A protein surface crowded with glutamate and aspartate poses a chemical problem: its carboxylates are well solvated, and a binder that covers them must make up for the water it displaces. The site considered here, on a FaeA-like protein from Halobacteria, mixes such residues with a few nonpolar ones across helices and loops. The binder is a nanobody of 116 residues.

Target sequence: MAGRKETVSDSEILNFFAESDDPVLTTSEVADAFDFSNEGMRKRLYSLVDESALDYKKAGRSPVWWLTEAGRESLNEPEEPRDQS

Starting nanobody: EVQLVESGGGLVQAGGSLGLSCSASGLDISTALSGWYRQAPGKQREFVARIFVRGLTAYADTVKGRFTISRDNAKNTVYLQMNSLKPEDTAVYYCSSFLPRLGKYWGQGTLVTVSS

The predicted pose of the binder on its target:
Amino acid sequence: MAGRKETVSDSEILNFFAESDDPVLTTSEVADAFDFSNEGMRKRLYSLVDESALDYKKAGRSPVWWLTEAGRESLNEPEEPRDQS
Amino acid sequence: EVQLVESGGGLVQAGGSLGLSCSASGLDISTALSGWYRQAPGKQREFVARIFVRGLTAYADTVKGRFTISRDNAKNTVYLQMNSLKPEDTAVYYCSSFLPRLGKYWGQGTLVTVSS
């Protein structure tokens, strides 16, 4: 949890999906955007599938991913820092 | 042809400020995920800041409150304002811009040296 906040948040990943012109993205495309390893990013993306924010389909050896309606709705409330205001 | 050209690096004393610019050609910054990274000698490149297409920003914890990323779409330029600089901020700073269809582009880097 803490490491995710220090480098890339779930909101940053979902926002990247929402602003992309492509209907789906590969693991490599998302990993390259945020300088993650493919293995590390795949773990993050499956976690977002578990939260129903993304969905996926196996396309050969690697999944392709896309933003769900729930994931899109989660981006309508911009996150505020939890610390000082 | 896509090019990113950083400028604004130099020598500055601790506690000082420095503004970096990244001028883009061959791509439209308003449509890209852009960011700043840095690499100190003997260390791995690390994330500093990014700005999303819709304007959301994110920062590494080590620079929050001191650095500000911004962009000027009319000038096709991304900026990094660095305040309250520390010797630990000494590094080569790289601009990047990413579009899924085109890939990731990097500038050649600009050296920032913060003396104590």

All structures and changes in binding come from computation, not experiment. Numbering runs sequentially along each chain and follows no antibody scheme. Each mutant is made from, and compared with, the best design so far, called the reference. Replaced residues belong to the nanobody, and the partners they touch belong to the target.

The first mutant is V53R, in CDR2. The starting design has no reliable pose, so V53 has no assignable partners. The replacement is predicted to be neutral and is not kept. R53 forms backbone hydrogen bonds with E19 and a salt bridge with D21, but these bring no evident advantage.

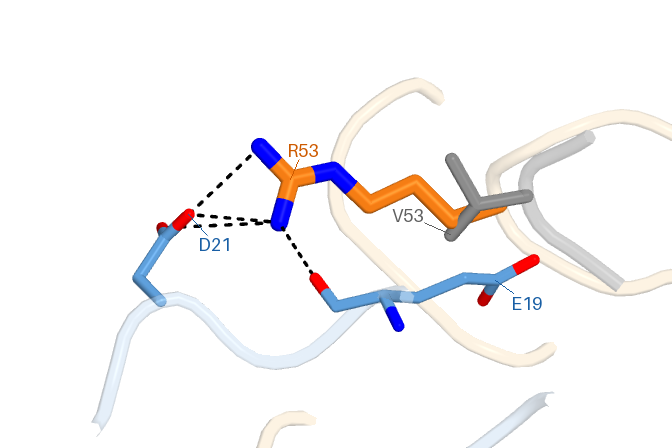
V53R near target E19 and D21, with the old side chain gray, the new one orange and target residues blue. The close-ups each come from a single predicted structure, whose polar contacts are dashed; the text counts only contacts that most of the models share.

V53I lengthens the same unplaced valine by one carbon. By the model, this mutant is less likely to bind. Its pose is also uncertain, so contacts offer no explanation.

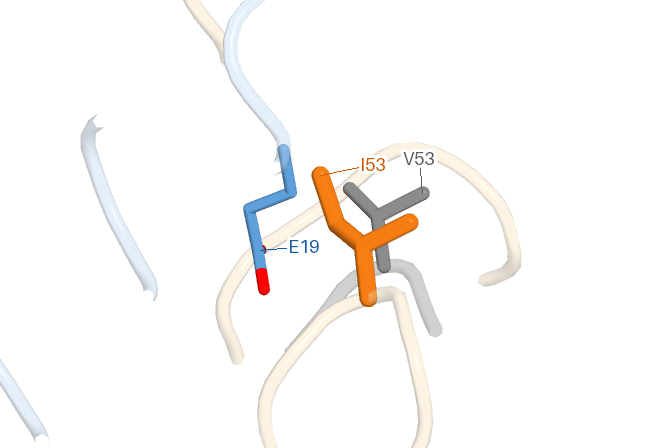
V53I near target E19.

A58S adds a hydroxyl to another CDR2 residue with no assignable partners. The predicted effect is strongly beneficial, and the mutant becomes the reference. The complex now has a defined pose, yet S58 only grazes E12. A small polar group may suit the edge of this carboxylate, although so slight a contact does not explain the size of the gain.

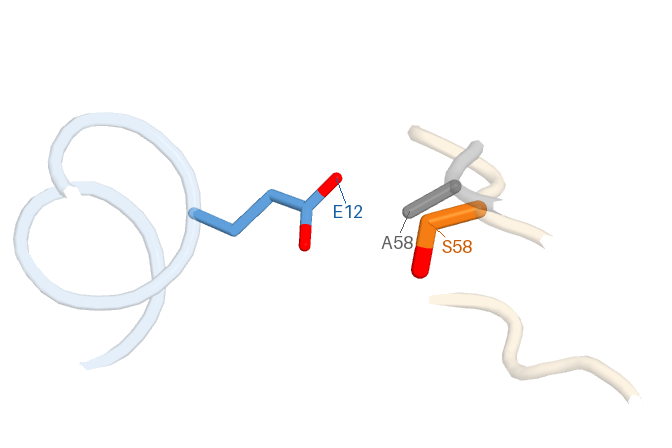
A58S near target E12.

V53R is now made in this background, where V53 lies against E19 and hydrogen-bonds to it through the main chain. Again the prediction is neutral, and the reference stands. Arginine keeps these contacts and adds a hydrogen bond to the E19 backbone and a salt bridge with D21. The cost of desolvating the charges may cancel their attraction.

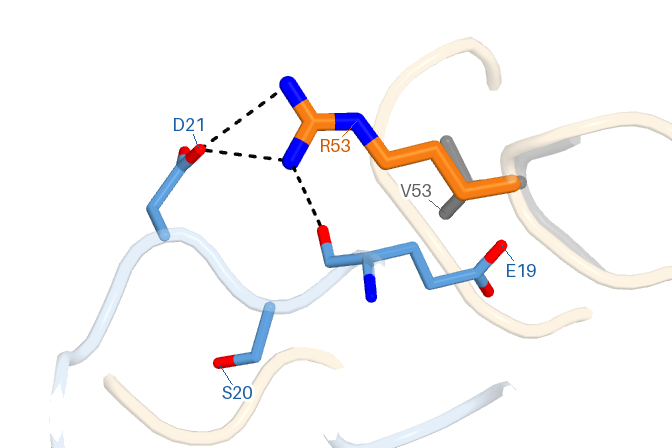
V53R with target E19, S20 and D21.

P100H replaces a CDR3 proline that rests on L25 and E29. The model finds the mutant less likely to bind. Histidine merely brushes S20 and L25, and although nanobody F52 gains contact with target N15, nanobody F98 loses E29. The imidazole appears to fit this patch less closely than proline.

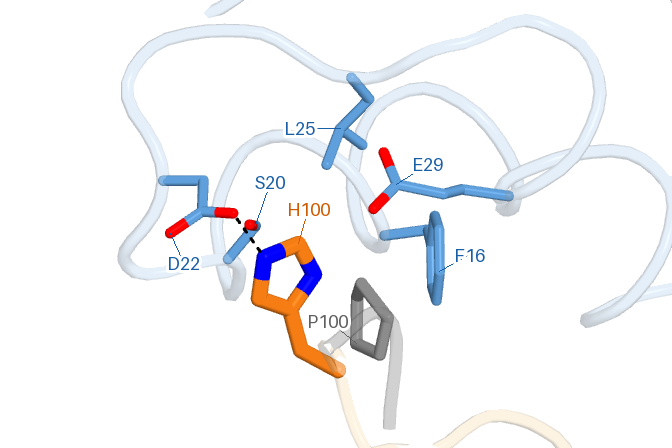
P100H with target F16, S20, D22, L25 and E29.

F98Q/K104Y changes two CDR3 residues. F98 packs against F16, E29, D32 and A33, while K104 hydrogen-bonds to the backbone of D32 and A33 and pairs with D35. The combination is predicted to be strongly deleterious. No dependable pose remains. Losing either the aromatic packing or the positive charge could contribute, and this mutant cannot separate them.

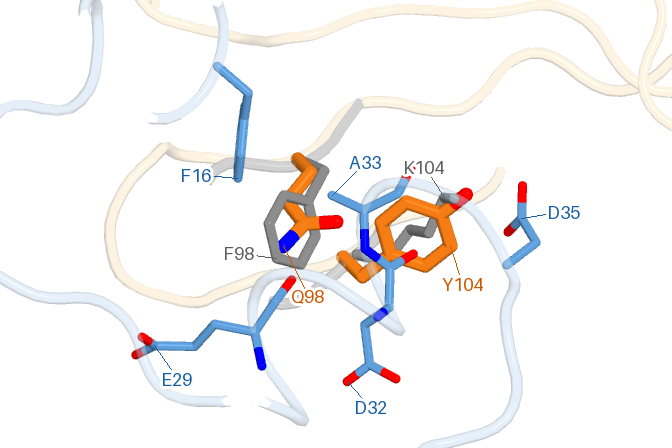
F98Q/K104Y laid onto the reference pose, with target F16, E29, D32, A33 and D35.

R50D reverses the charge of a CDR2 arginine that pairs with E12, hydrogen-bonds to the T7 backbone and lies against F34. Binding becomes far less likely, by the model, and the pose is no longer defined. Aspartate is probably too short to make these contacts and would be repelled by E12.

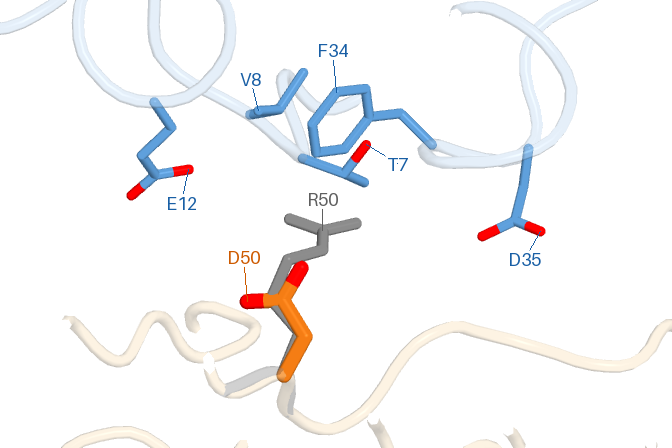
R50D laid onto the reference pose, with target T7, V8, E12, F34 and D35.

In R54F/K104S, the CDR2 arginine being replaced touches A18 and E19 and makes backbone hydrogen bonds with both; the lysine engages D32, A33 and D35. The pair is predicted to be neutral and is set aside. F54 retains the E19 contacts, and S104 hydrogen-bonds to D32. Nanobody Y37 loses its hydrogen bond to target D35, and P100 slips off E29, but framework R45 and W106 now engage D35. That substitute salt bridge may explain why the lysine can be spared here.

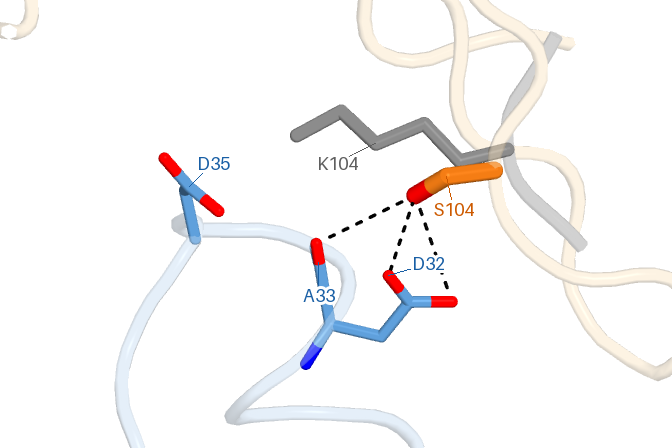
K104S with target D32, A33 and D35.

V53R/R54Y/P100L alters the two CDR2 residues that meet E19, along with the proline on L25 and E29. This mutant is more likely to bind, by the model, and becomes the reference. R53 pairs with D21, Y54 holds the E19 contacts, and L100 reaches D22 as well as L25 and E29, while nanobody F52 loses touch with E19. Since V53R alone was neutral, leucine's broader packing is a plausible contributor, but no replacement can be credited individually.

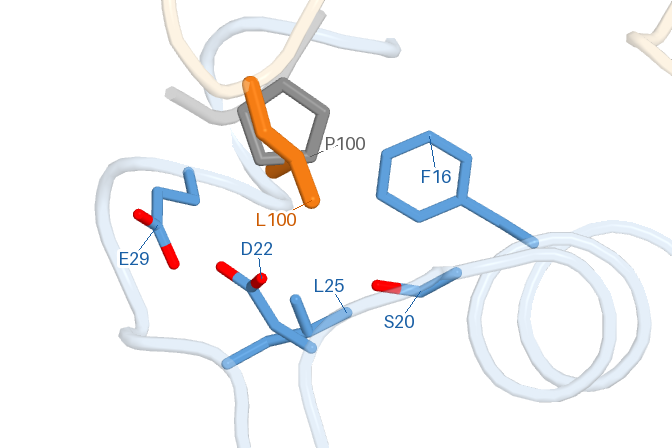
P100L with target F16, S20, D22, L25 and E29.

L33V/F52E acts on two nonpolar residues. L33, in CDR1, contacts F16, A33 and F34, and F52, in CDR2, contacts E12, F16 and F34. The prediction is strongly deleterious, with no reliable pose. Together the replacements probably uncover the two target phenylalanines while placing a negative charge near E12.

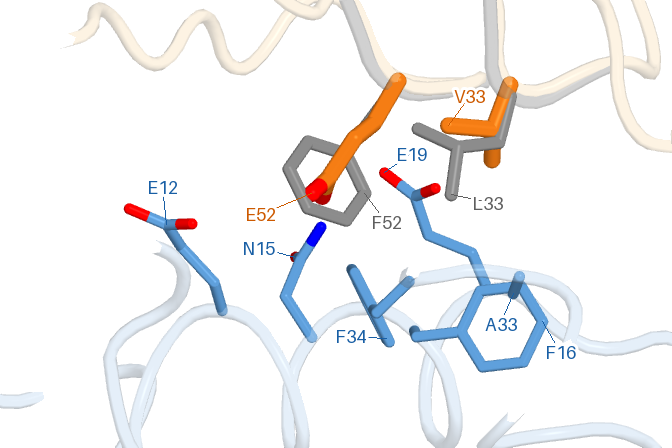
L33V/F52E laid onto the reference pose, with target E12, N15, F16, E19, A33 and F34.

Y54R/S58L/K104D replaces the tyrosine on E19, the serine that now hydrogen-bonds to E12, and the lysine that engages A33 and D35. The model makes this mutant much less likely to bind and cannot place it with confidence. Arginine at 54 was compatible with an earlier pose, so suspicion falls on the bulky leucine beside E12 and the aspartate facing D35.

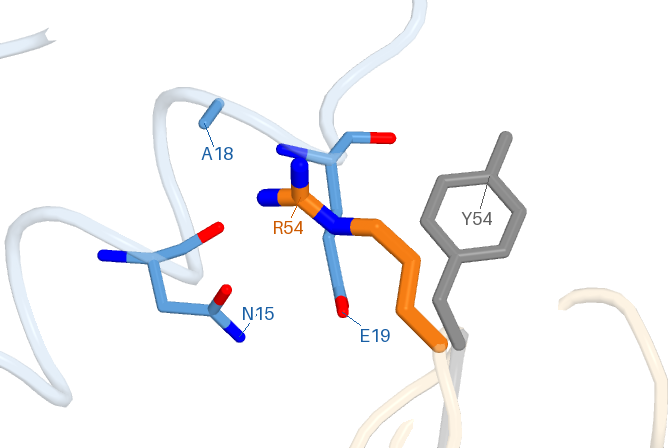
Y54R laid onto the reference pose, with target N15, A18 and E19.

F52L/Y54R/L56N lies wholly in CDR2, where F52 touches E12, F16 and F34, Y54 touches E19, and L56 rests on N15. A strongly deleterious effect is predicted. R54 preserves the E19 contacts, but L52 reaches only E12 and N15, and N56 scarcely meets N15. Nanobody L33 and F98 also lose a contact each. Withdrawal from the two target phenylalanines is a likely cause, though it is not isolated.

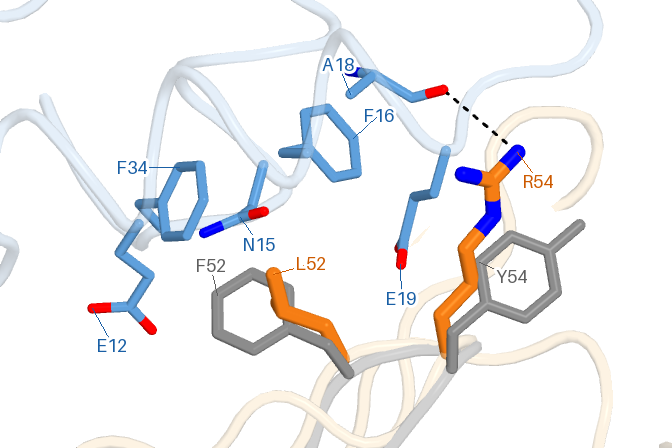
F52L and Y54R with target E12, N15, F16, A18, E19 and F34.

L33E introduces a charge in place of the leucine that covers F16, A33 and F34. By the model, binding is far less likely, and no stable placement is found. A carboxylate here would presumably give up its water with nothing in the nonpolar patch to compensate.

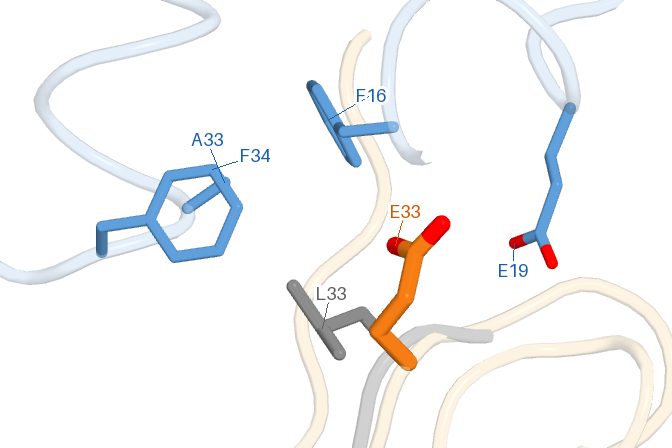
L33E laid onto the reference pose, with target F16, E19, A33 and F34.

L99D/L100Y changes adjacent CDR3 leucines. L99 has no consistent partner, whereas L100 lies on D22, L25 and E29. The pair is predicted to be beneficial and becomes the reference. Y100 packs against F16 and S20 and hydrogen-bonds to the F16 backbone. Nanobody R45 and W106 engage target D35, while L33 loses A33. Tyrosine's mix of packing and hydrogen bonding may account for the gain, although D99, still without a steady partner, could influence the loop's shape.

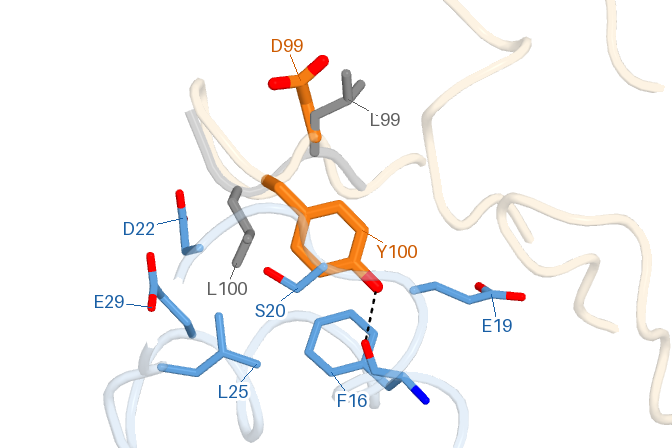
L99D/L100Y with target F16, E19, S20, D22, L25 and E29.

F98V substitutes a small branched side chain for the ring that spans F16, E29, D32 and A33. The model predicts a strongly deleterious result. Valine reaches only F16 and A33; nanobody K104 also loses its hydrogen bond to A33, and W106 leaves D35. Considered alongside the earlier mutant containing F98Q, this suggests that the position needs size as well as hydrophobicity.

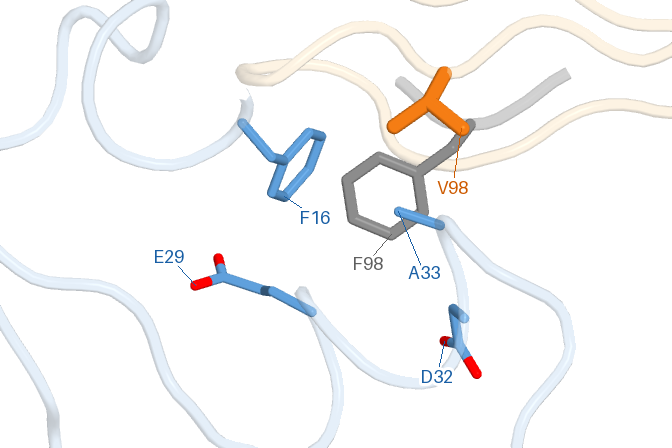
F98V with target F16, E29, D32 and A33.

F52Y/Y54R/L56I replaces the phenylalanine that now touches E12, F16, E19 and F34, the tyrosine on E19, and the leucine on N15. The mutant is much less likely to bind, by the model. Y52 gains a hydrogen bond to E12 but leaves F16 and E19, R54 keeps the E19 contacts, and I56 hardly reaches N15. Nanobody Y100 trades its hydrogen bond to the F16 backbone for one to E19. The added hydroxyl may pull the ring at 52 away from F16, though the other replacements could share responsibility.

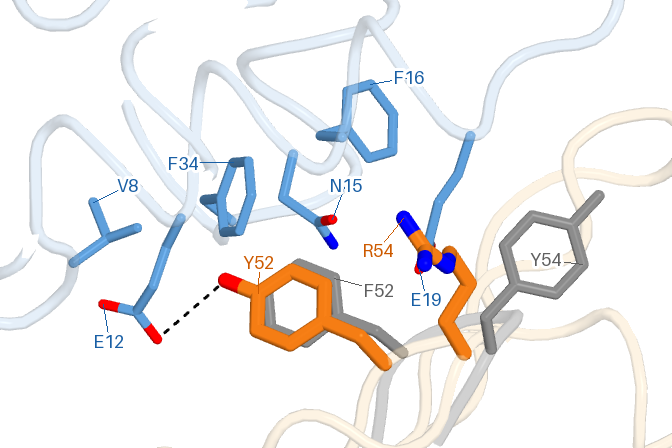
F52Y and Y54R with target V8, E12, N15, F16, E19 and F34.

L33Y/Y100F enlarges the leucine on F16 and F34 and removes the hydroxyl from the tyrosine on F16 and S20. These replacements are predicted to be strongly deleterious. Y33 keeps F16 and hydrogen-bonds to E19 but abandons F34. F100 adds contact with L25 but lacks the hydrogen bond to the F16 backbone, and nanobody K104 loses its bond to A33. Either poorer cover of F34 or the missing hydrogen bonds could explain the loss.

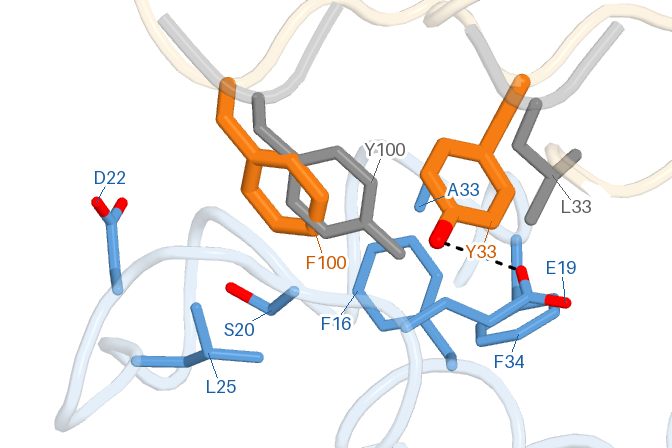
L33Y/Y100F with target F16, E19, S20, D22, L25, A33 and F34.

The best design therefore carries V53R/R54Y/A58S/L99D/P100Y relative to the start. By the model it is far more likely to bind than the starting nanobody, although confidence in its interface is only moderate.

Final nanobody: EVQLVESGGGLVQAGGSLGLSCSASGLDISTALSGWYRQAPGKQREFVARIFRYGLTSYADTVKGRFTISRDNAKNTVYLQMNSLKPEDTAVYYCSSFDYRLGKYWGQGTLVTVSS

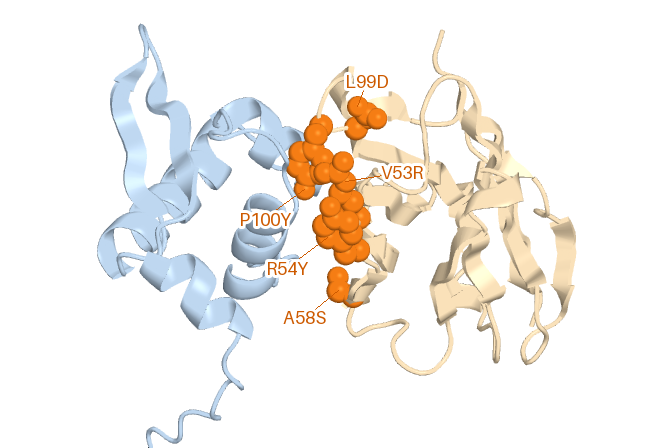
The final complex, with the target pale blue, the nanobody pale orange and side chains that differ from the start as orange spheres.

The predictions favor a binder that covers target F16 and F34 with closely fitted nonpolar groups: leucine at 33 and phenylalanine at 52, with a second phenylalanine at 98 extending from F16 to E29, D32 and A33. Around this center, they favor arginine at 50 and a small serine at 58, both facing target E12. Tyrosine at 100, against target F16 and S20, and leucine at 56, against N15, also belong to the preferred design, though neither is tested alone. Nanobody positions 53 and 54, beside target E19, and 104, beside D32, appear to allow more than one kind of side chain. The predictions disfavor acidic residues at 33 and 50, and probably at 52 and 104, as well as smaller side chains over the target phenylalanines. An added salt bridge or hydrogen bond at the rim is not expected to make up for lost packing at the center.